A methionine on a β-strand of the target, a DUF192 domain-containing protein from Burkholderiales, lay in the midst of the site addressed by an 88-residue minibinder. Around it were aromatic side chains, stretches of accessible backbone and several basic residues. Nothing was measured in a laboratory: all structures and all calls on binding were computed.

Target sequence: MVGVALAPLRLHRALSFKARLLGLHARPRLSPEQGLWLYPCRAVHTFGLAYDIDVVFLDAGLRVLKVHASLGPGRMAFCLRASSVVELHGGYCMGNPYYSNAIRQALVE

Starting binder sequence: NPKNRKRSRRLIRRLKSETAREVVEKIVEAEEKGEEENAEEELDGKEGIGSREDAEELLEALEELRELGIKLRAVRLLIEELEEQLSQ

Structure prediction before any mutation:
């Protein structure tokens, strides 16, 4: 396991319409090392959530286009150029400055 | 088109949501300048939409812009995303 960080990010994949629709609402709150990758996706909302999340918009090459750190409940965010979205524990990106590399590693592995 | 410019500016002044107003202003400016790709980049640089009600107002405003003949890709994409998100 060459190149694996001490606490690697684990991304669940939401690829079907149902999985993307349910998002975080059908599961327990993500732990700090867990995330949800939604593909294809350009927009997300926090309607009905009771906690903040971090939202990362990615282009087709998995490069970061936009980050909403600590997106609160009852909001909607979008990125028209995005191909996918990663939802993370609120505060993850601030606490993990190399979050973009962590995301790419989680999606390659 | 001066007539559509006047109608678009009247729409902007009627909007209650600051987020909706800012988005619509950028779309109208891009239409007037013929800068379609700049609109998408500028809209992607904005803060998120603040509430469900703000998103609903924005959707209605975008549909009105489309009725006025504004056919930028940003308008089409944003309407599609808003419709999908608000249906949840």
């Amino acid at each position: 396991m060459v190149g694996v960080a001490l606490a690697p990010l684990r991304l669940h994949r939401a690829l079907s319409f149902k999985a993307r629709l349910l998002g975080l609402h059908a599961r327990p709150r993500l732990s700090p090392e867990q995330g949800l990758w939604l593909y294809p996706c350009r927009a997300v909302h926090t309607f009905g959530l009771a906690y903040d999340i971090d939202v990362v918009f990615l282009d087709a090459g998995l490069r970061v286009l936009k980050v909403h750190a600590s997106l609160g409940p009852g909001r909607m965010a979008f990125c028209l150029r995005a191909s996918s979205v990663v939802e993370l524990h609120g505060g993850y990106c601030m606490g993990n400055p190399y979050y973009s590399n962590a995301i790419r590693q989680a999606l390659v592995e | 088109n001066p007539k559509n410019r006047k109608r678009s500016r009247r729409l902007i002044r009627r909007l209650k949501s600051e987020t909706a107003r800012e988005v619509v202003e950028k779309i109208v400016e891009a239409e007037e300048k013929g800068e379609e790709e700049n609109a998408e980049e500028e809209l992607d640089g904005k803060e998120g939409i603040g509430s469900r009600e703000d998103a609903e107002e924005l959707l209605e405003a975008l549909e009105e812009l489309r009725e006025l003949g504004i056919k930028l890709r940003a308008v089409r994409l944003l309407i599609e995303e808003l419709e999908e998100q608000l249906s949840q």

In the starting model, the binder met this methionine, target M76, from two directions. Binder I49, in a loop, formed a backbone-to-backbone hydrogen bond with it and lay against target M76 and F78. From helix 5, binder L82 and Q85 also contacted it, and Q85 hydrogen-bonded to the backbone of target A43 and H45. Two binder acids formed salt bridges, D44 in helix 3 with target R81 and E81 in helix 5 with target R42. Each candidate carried several binder mutations and was compared with the incumbent, the best design up to that point.

With G50Q/Q85Y applied, predicted binding went down sharply. Binder Y85 still rested on target H45 and M76 but lost the glutamine's backbone hydrogen bonds, while loop position 50 remained marginal. The pose shifted, and binder D44 lost its hydrogen bonds to target K66 and L80. The large ring may have fitted poorly so close to the target strand.

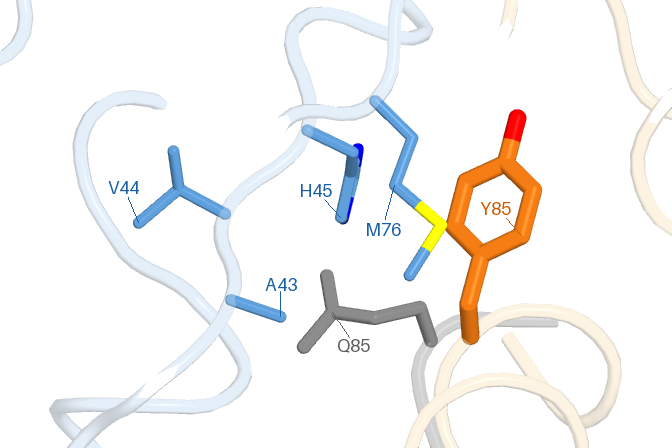
Q85Y beside target A43, V44, H45 and M76, with the old side chain gray, the new one orange and target residues blue. Only one of the repeated predictions is pictured each time, with dashes for its possible hydrogen bonds; a bond that most other predictions lack is treated as absent in the text.

L43M/E81F was evaluated, and the prediction was strongly unfavorable. Binder L43, in helix 3, had contacted target F78, and binder E81 had paired with target R42. Phenylalanine cannot supply that charge, but no reliable complex emerged in which to examine either mutation.

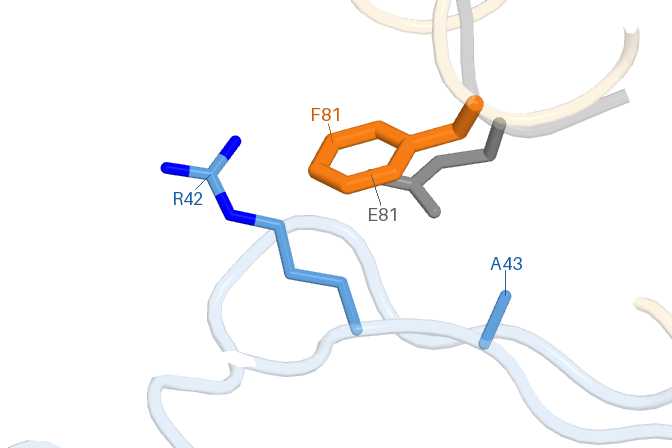
E81F with target R42 and A43.

The call for G48A/Q85L was that predicted binding fell. Binder A48 added loop contacts with target R75 and A77. Binder L85 lay against target H45, F47 and M76 but, lacking a polar group, could not hydrogen-bond to the strand. Two hydrogen bonds from the binder backbone to target K66 also disappeared, so the added packing apparently did not cover the losses.

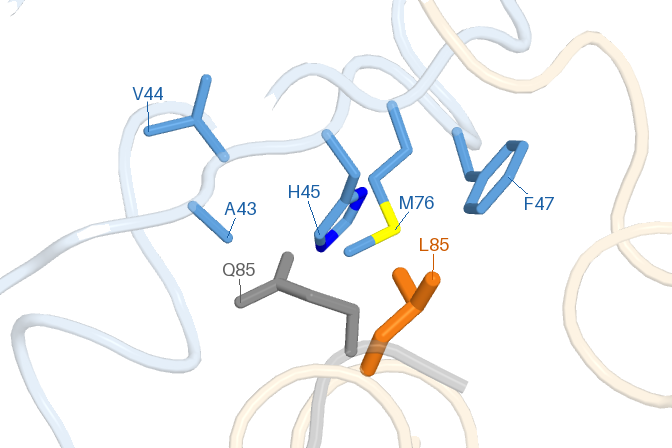
Q85L with target A43, V44, H45, F47 and M76.

When E40M/E84S/Q85M was applied, modelled binding stayed about flat, and the incumbent was retained. Binder M85 likewise traded hydrogen bonds for packing on target H45, F47 and M76. Binder M40 reached target L80 from helix 3, while S84 only grazed target L21. The flexible methionines may have offset the loss, which suggested that hydrogen bonding at position 85 was not indispensable.

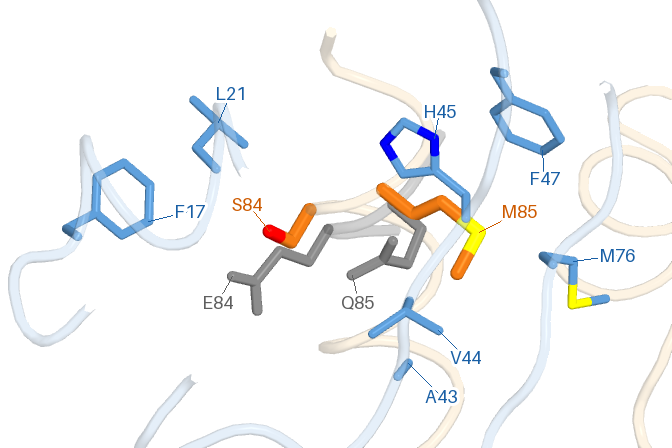
Q85M and E84S with target F17, L21, A43, V44, H45, F47 and M76.

For L43M/L78M, the computed effect on binding was unfavorable. Both leucines had rested on target F78, and both methionines extended to target L80 as well. Binder D44, however, moved from target C79 and the L80 backbone toward target K66, H68 and A77. The longer side chains may have covered more hydrophobic surface at the price of displacing this acid.

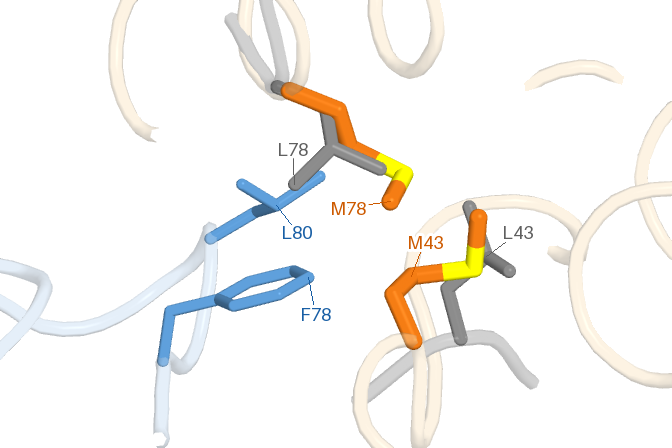
L43M and L78M with target F78 and L80.

D44E/G50I drew a call of weaker predicted binding. Binder E44 lost the aspartate's salt bridge and packing, leaving a backbone-to-backbone hydrogen bond with target R81. The backbone pairing with target M76 passed from binder I49 to I50, indicating that the loop had slipped by one residue. Preserving the charge did not preserve the geometry.

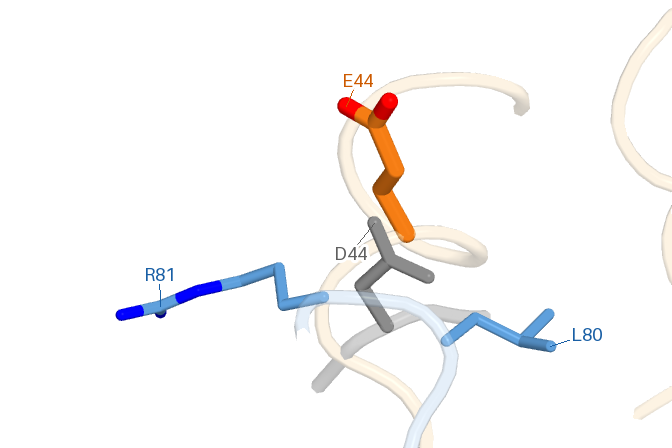
D44E with target L80 and R81, the old binder superposed on the new pose.

Applying D44E/I49V/Q85A lowered predicted binding. Binder E44 only brushed target L80 and R81, V49 left target M76 and F78 for H68, and A85 kept only packing on target H45 and F47. The salt bridge to target R42 was lost too. Both glutamate candidates had now lost the network at position 44, suggesting that it suited the shorter acid, although neither isolated that mutation.

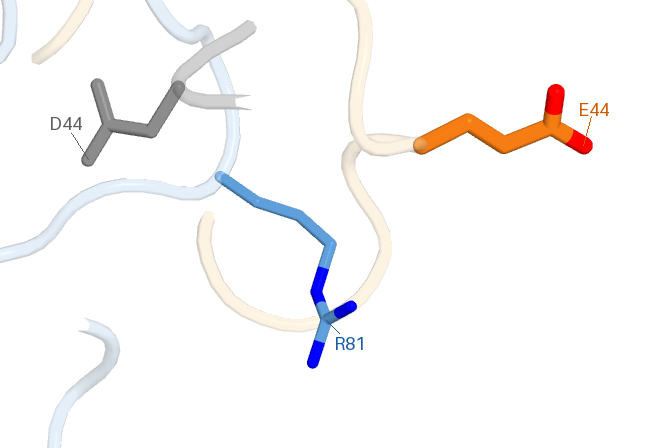
D44E with target R81, the old binder superposed on the new pose.

A74Y/L78F/L86V was judged strongly unfavorable for predicted binding. In helix 5, binder A74 had sat at the edge of target L80, L78 against target F78, and L86 near target F47. Two new rings could have crowded the hydrophobic patch, but the model found no dependable arrangement to confirm this.

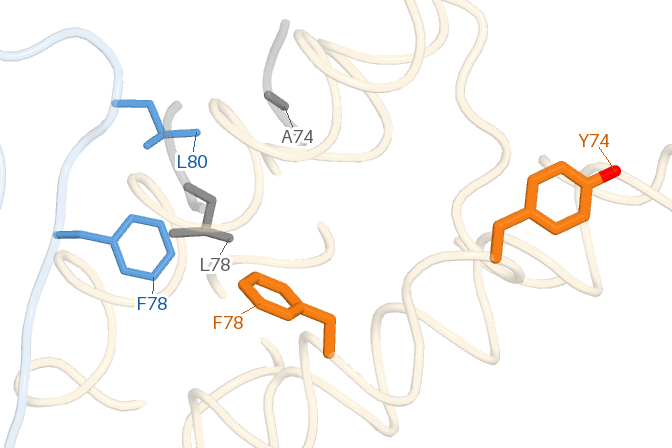
L78F and A74Y with target F78 and L80, the variant superposed on the earlier design's pose.

The call for K46T/Q85H was a large rise in predicted binding, and this candidate became the incumbent. Binder T46 kept the loop's backbone hydrogen bond to target K66. Binder H85 retained packing on target A43, V44, H45 and M76 and the hydrogen bond to the A43 backbone. Binder E41 and L43 gained contacts with target R81 and L80, respectively, although the salt bridge to target R42 lapsed. Histidine plausibly offered a compact ring that could still hydrogen-bond, and removing the lysine may have eased repulsion near target K66; the two contributions could not be separated.

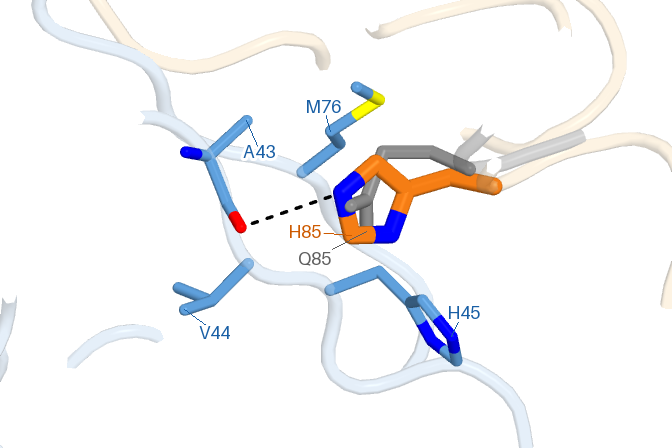
Q85H with target A43, V44, H45 and M76.

With L82A/Q88E added to the new incumbent, predicted binding went down. Binder A82 was too short to maintain the leucine's packing on target M76. At the binder's C-terminus, E88 made no lasting contact where glutamine had touched target L21. Either loss of cover over a hydrophobic side chain could have contributed.

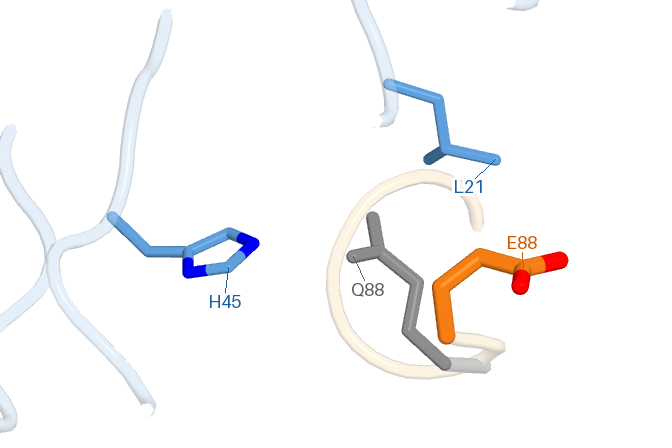
Q88E with target L21 and H45.

Evaluation of I49Y/E81R/Q88E gave a strongly unfavorable prediction. No trustworthy pose was obtained. The mutations enlarged the loop residue lying on target M76 and F78, added charge near target L21, and placed an arginine where a binder acid had faced target R42. Repulsion between the arginines was a plausible but untested cause.

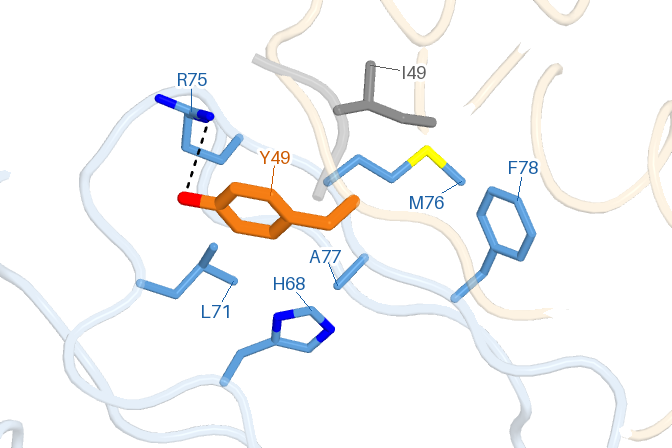
I49Y with target H68, L71, R75, M76, A77 and F78.

For A74T/Q88R, the call on predicted binding was down. Binder T74 reached target L80, and R88 added hydrogen bonds to target H45 and the L21 backbone. Against this, binder L77 lost target R42 and binder H85 lost target V44. The contacts did not clearly explain the decline.

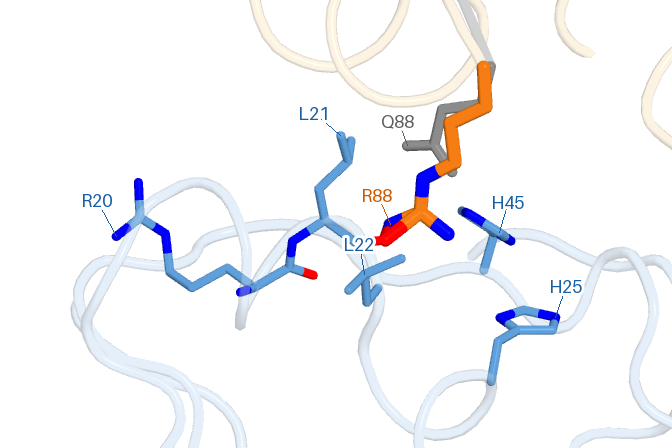
Q88R with target R20, L21, L22, H25 and H45.

Introducing I49V/H85F/L86F reduced modelled binding. Binder V49 kept its backbone pairing with target M76 but no longer reached target F78. Binder F85 lay on target H45, F47 and M76 without the hydrogen bond to A43, and F86 lost the leucine's contact with target F47. A restored salt bridge to target R42 apparently did not compensate.

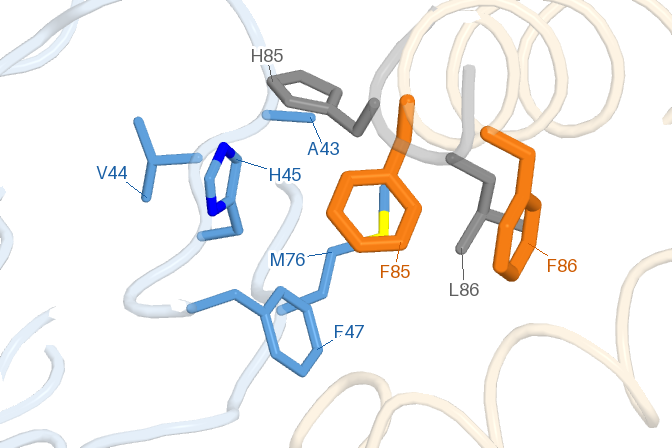
H85F and L86F with target A43, V44, H45, F47 and M76.

L43F/A74F/L77K was assessed, and the computed effect was strongly unfavorable. Binder L43 and A74 had both faced target L80, and binder L77 had lain along target R42. The complex could not be placed with confidence, so crowding by the two rings and repulsion between lysine and arginine remained conjectures.

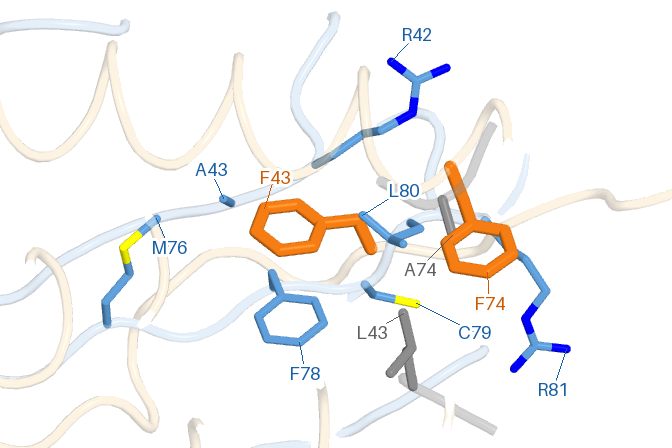
L43F and A74F with target R42, A43, M76, F78, C79, L80 and R81, the variant superposed on the earlier design's pose.

The call for G48P/L72F/E81D was that predicted binding rose, and the candidate replaced the incumbent. Binder P48 settled against target H68 and L71, where glycine had made little contact, and may have stiffened the loop next to I49. Binder D81 formed a salt bridge with target R42, as did binder E80, while binder R73 no longer lay close to that like charge. Binder F72 had no persistent target contact. Better loop packing and better charge pairing were both reasonable explanations.

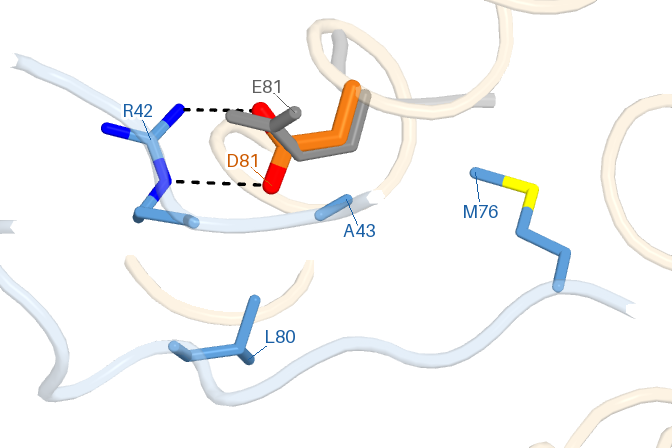
E81D with target R42, A43, M76 and L80.

When L43M/I49P/L77S was applied to this incumbent, predicted binding fell steeply. The binder adopted a different pose, with M43 at target F17 and R20, P49 at target F17 and L21, and S77 out of contact. Proline lacks an amide hydrogen and may have been unable to sustain the backbone pairing with target M76.

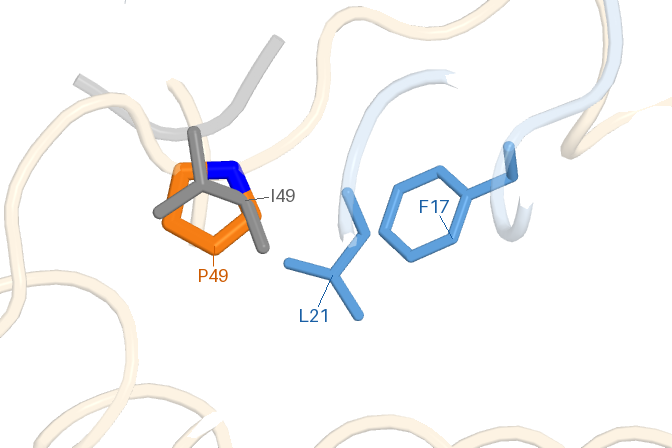
I49P with target F17 and L21, the old binder superposed on the new pose.

E40R/I49K/E84P received a strongly unfavorable prediction, and no credible pose was found. Binder E40 had contacted target L80, I49 target M76 and F78, and E84 target F17. The mutations brought positive charge toward a basic site, put lysine on a hydrophobic patch and inserted proline into helix 5, any of which could have been damaging.

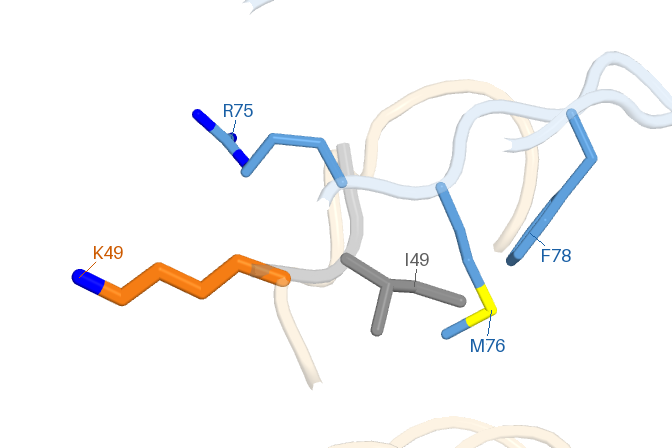
I49K with target R75, M76 and F78.

For E41D/I49Y/L82S, the call was a large drop in predicted binding. Binder D41 turned a packing contact with target R81 into a salt bridge, and Y49 kept the isoleucine's contacts with target M76 and F78. Binder S82, however, lost target M76, and binder R52 lost target F47. Together with the earlier alanine, this pointed to a need for hydrophobic bulk at position 82, though the tyrosine may also have carried a cost.

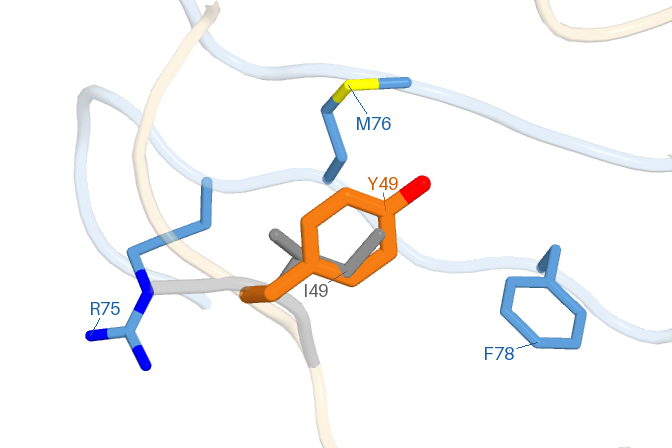
I49Y with target R75, M76 and F78.

With E41I/L77Y/H85F applied, predicted binding went down. Binder I41 still touched target R81, and Y77 kept its packing on target R42 and added a hydrogen bond through its backbone. Binder F85 again gave up target A43 for F47. The repeated decline was consistent with histidine suiting this position better than a purely hydrophobic ring.

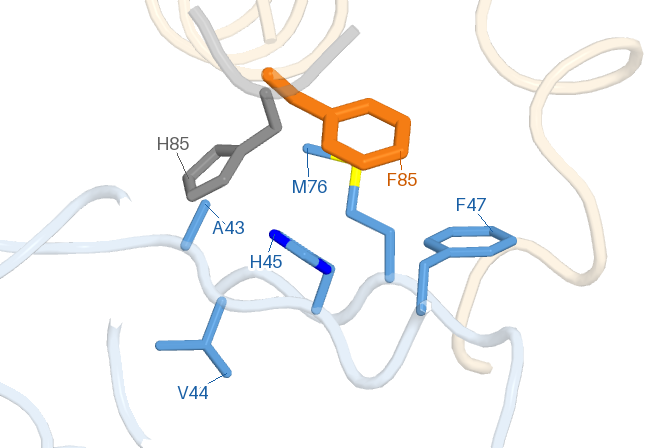
H85F with target A43, V44, H45, F47 and M76.

The best design overall combined K46T/Q85H with G48P/L72F/E81D. Its predicted binding was far better than that of the starting design, and its interface was modelled with confidence.

Final binder sequence: NPKNRKRSRRLIRRLKSETAREVVEKIVEAEEKGEEENAEEELDGTEPIGSREDAEELLEALEELRELGIKFRAVRLLIEDLEEHLSQ

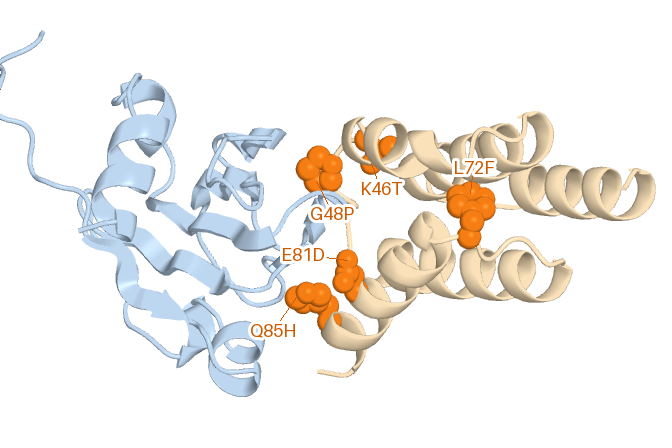
The final complex, with the target pale blue, the binder pale orange and side chains that differ from the start as orange spheres.

Because mutations were always tested in groups, the preferences at single positions were inferences. The predictions favored aliphatic cover over target M76, F78 and L80, supplied by binder L43, I49, L78 and L82, with the backbone of I49 paired to target M76. In the same loop, they favored threonine at binder position 46 and a proline at 48 resting on target H68 and L71. At binder position 85 they favored histidine, which both packed against the target strand and hydrogen-bonded to the backbone of A43, with binder Q88 nearby on target L21 and H45. The target's arginines were best met by acids: binder D44 for R81, and binder E80 and D81 for R42.

The predictions argued against lengthening binder D44, replacing I49, shrinking L82, adding aromatic bulk around target F78 and L80, or directing positive charge at target R42. Extra contacts did not reliably improve predicted binding, and the favored changes left the interactions of binder D44 and I49 largely in place.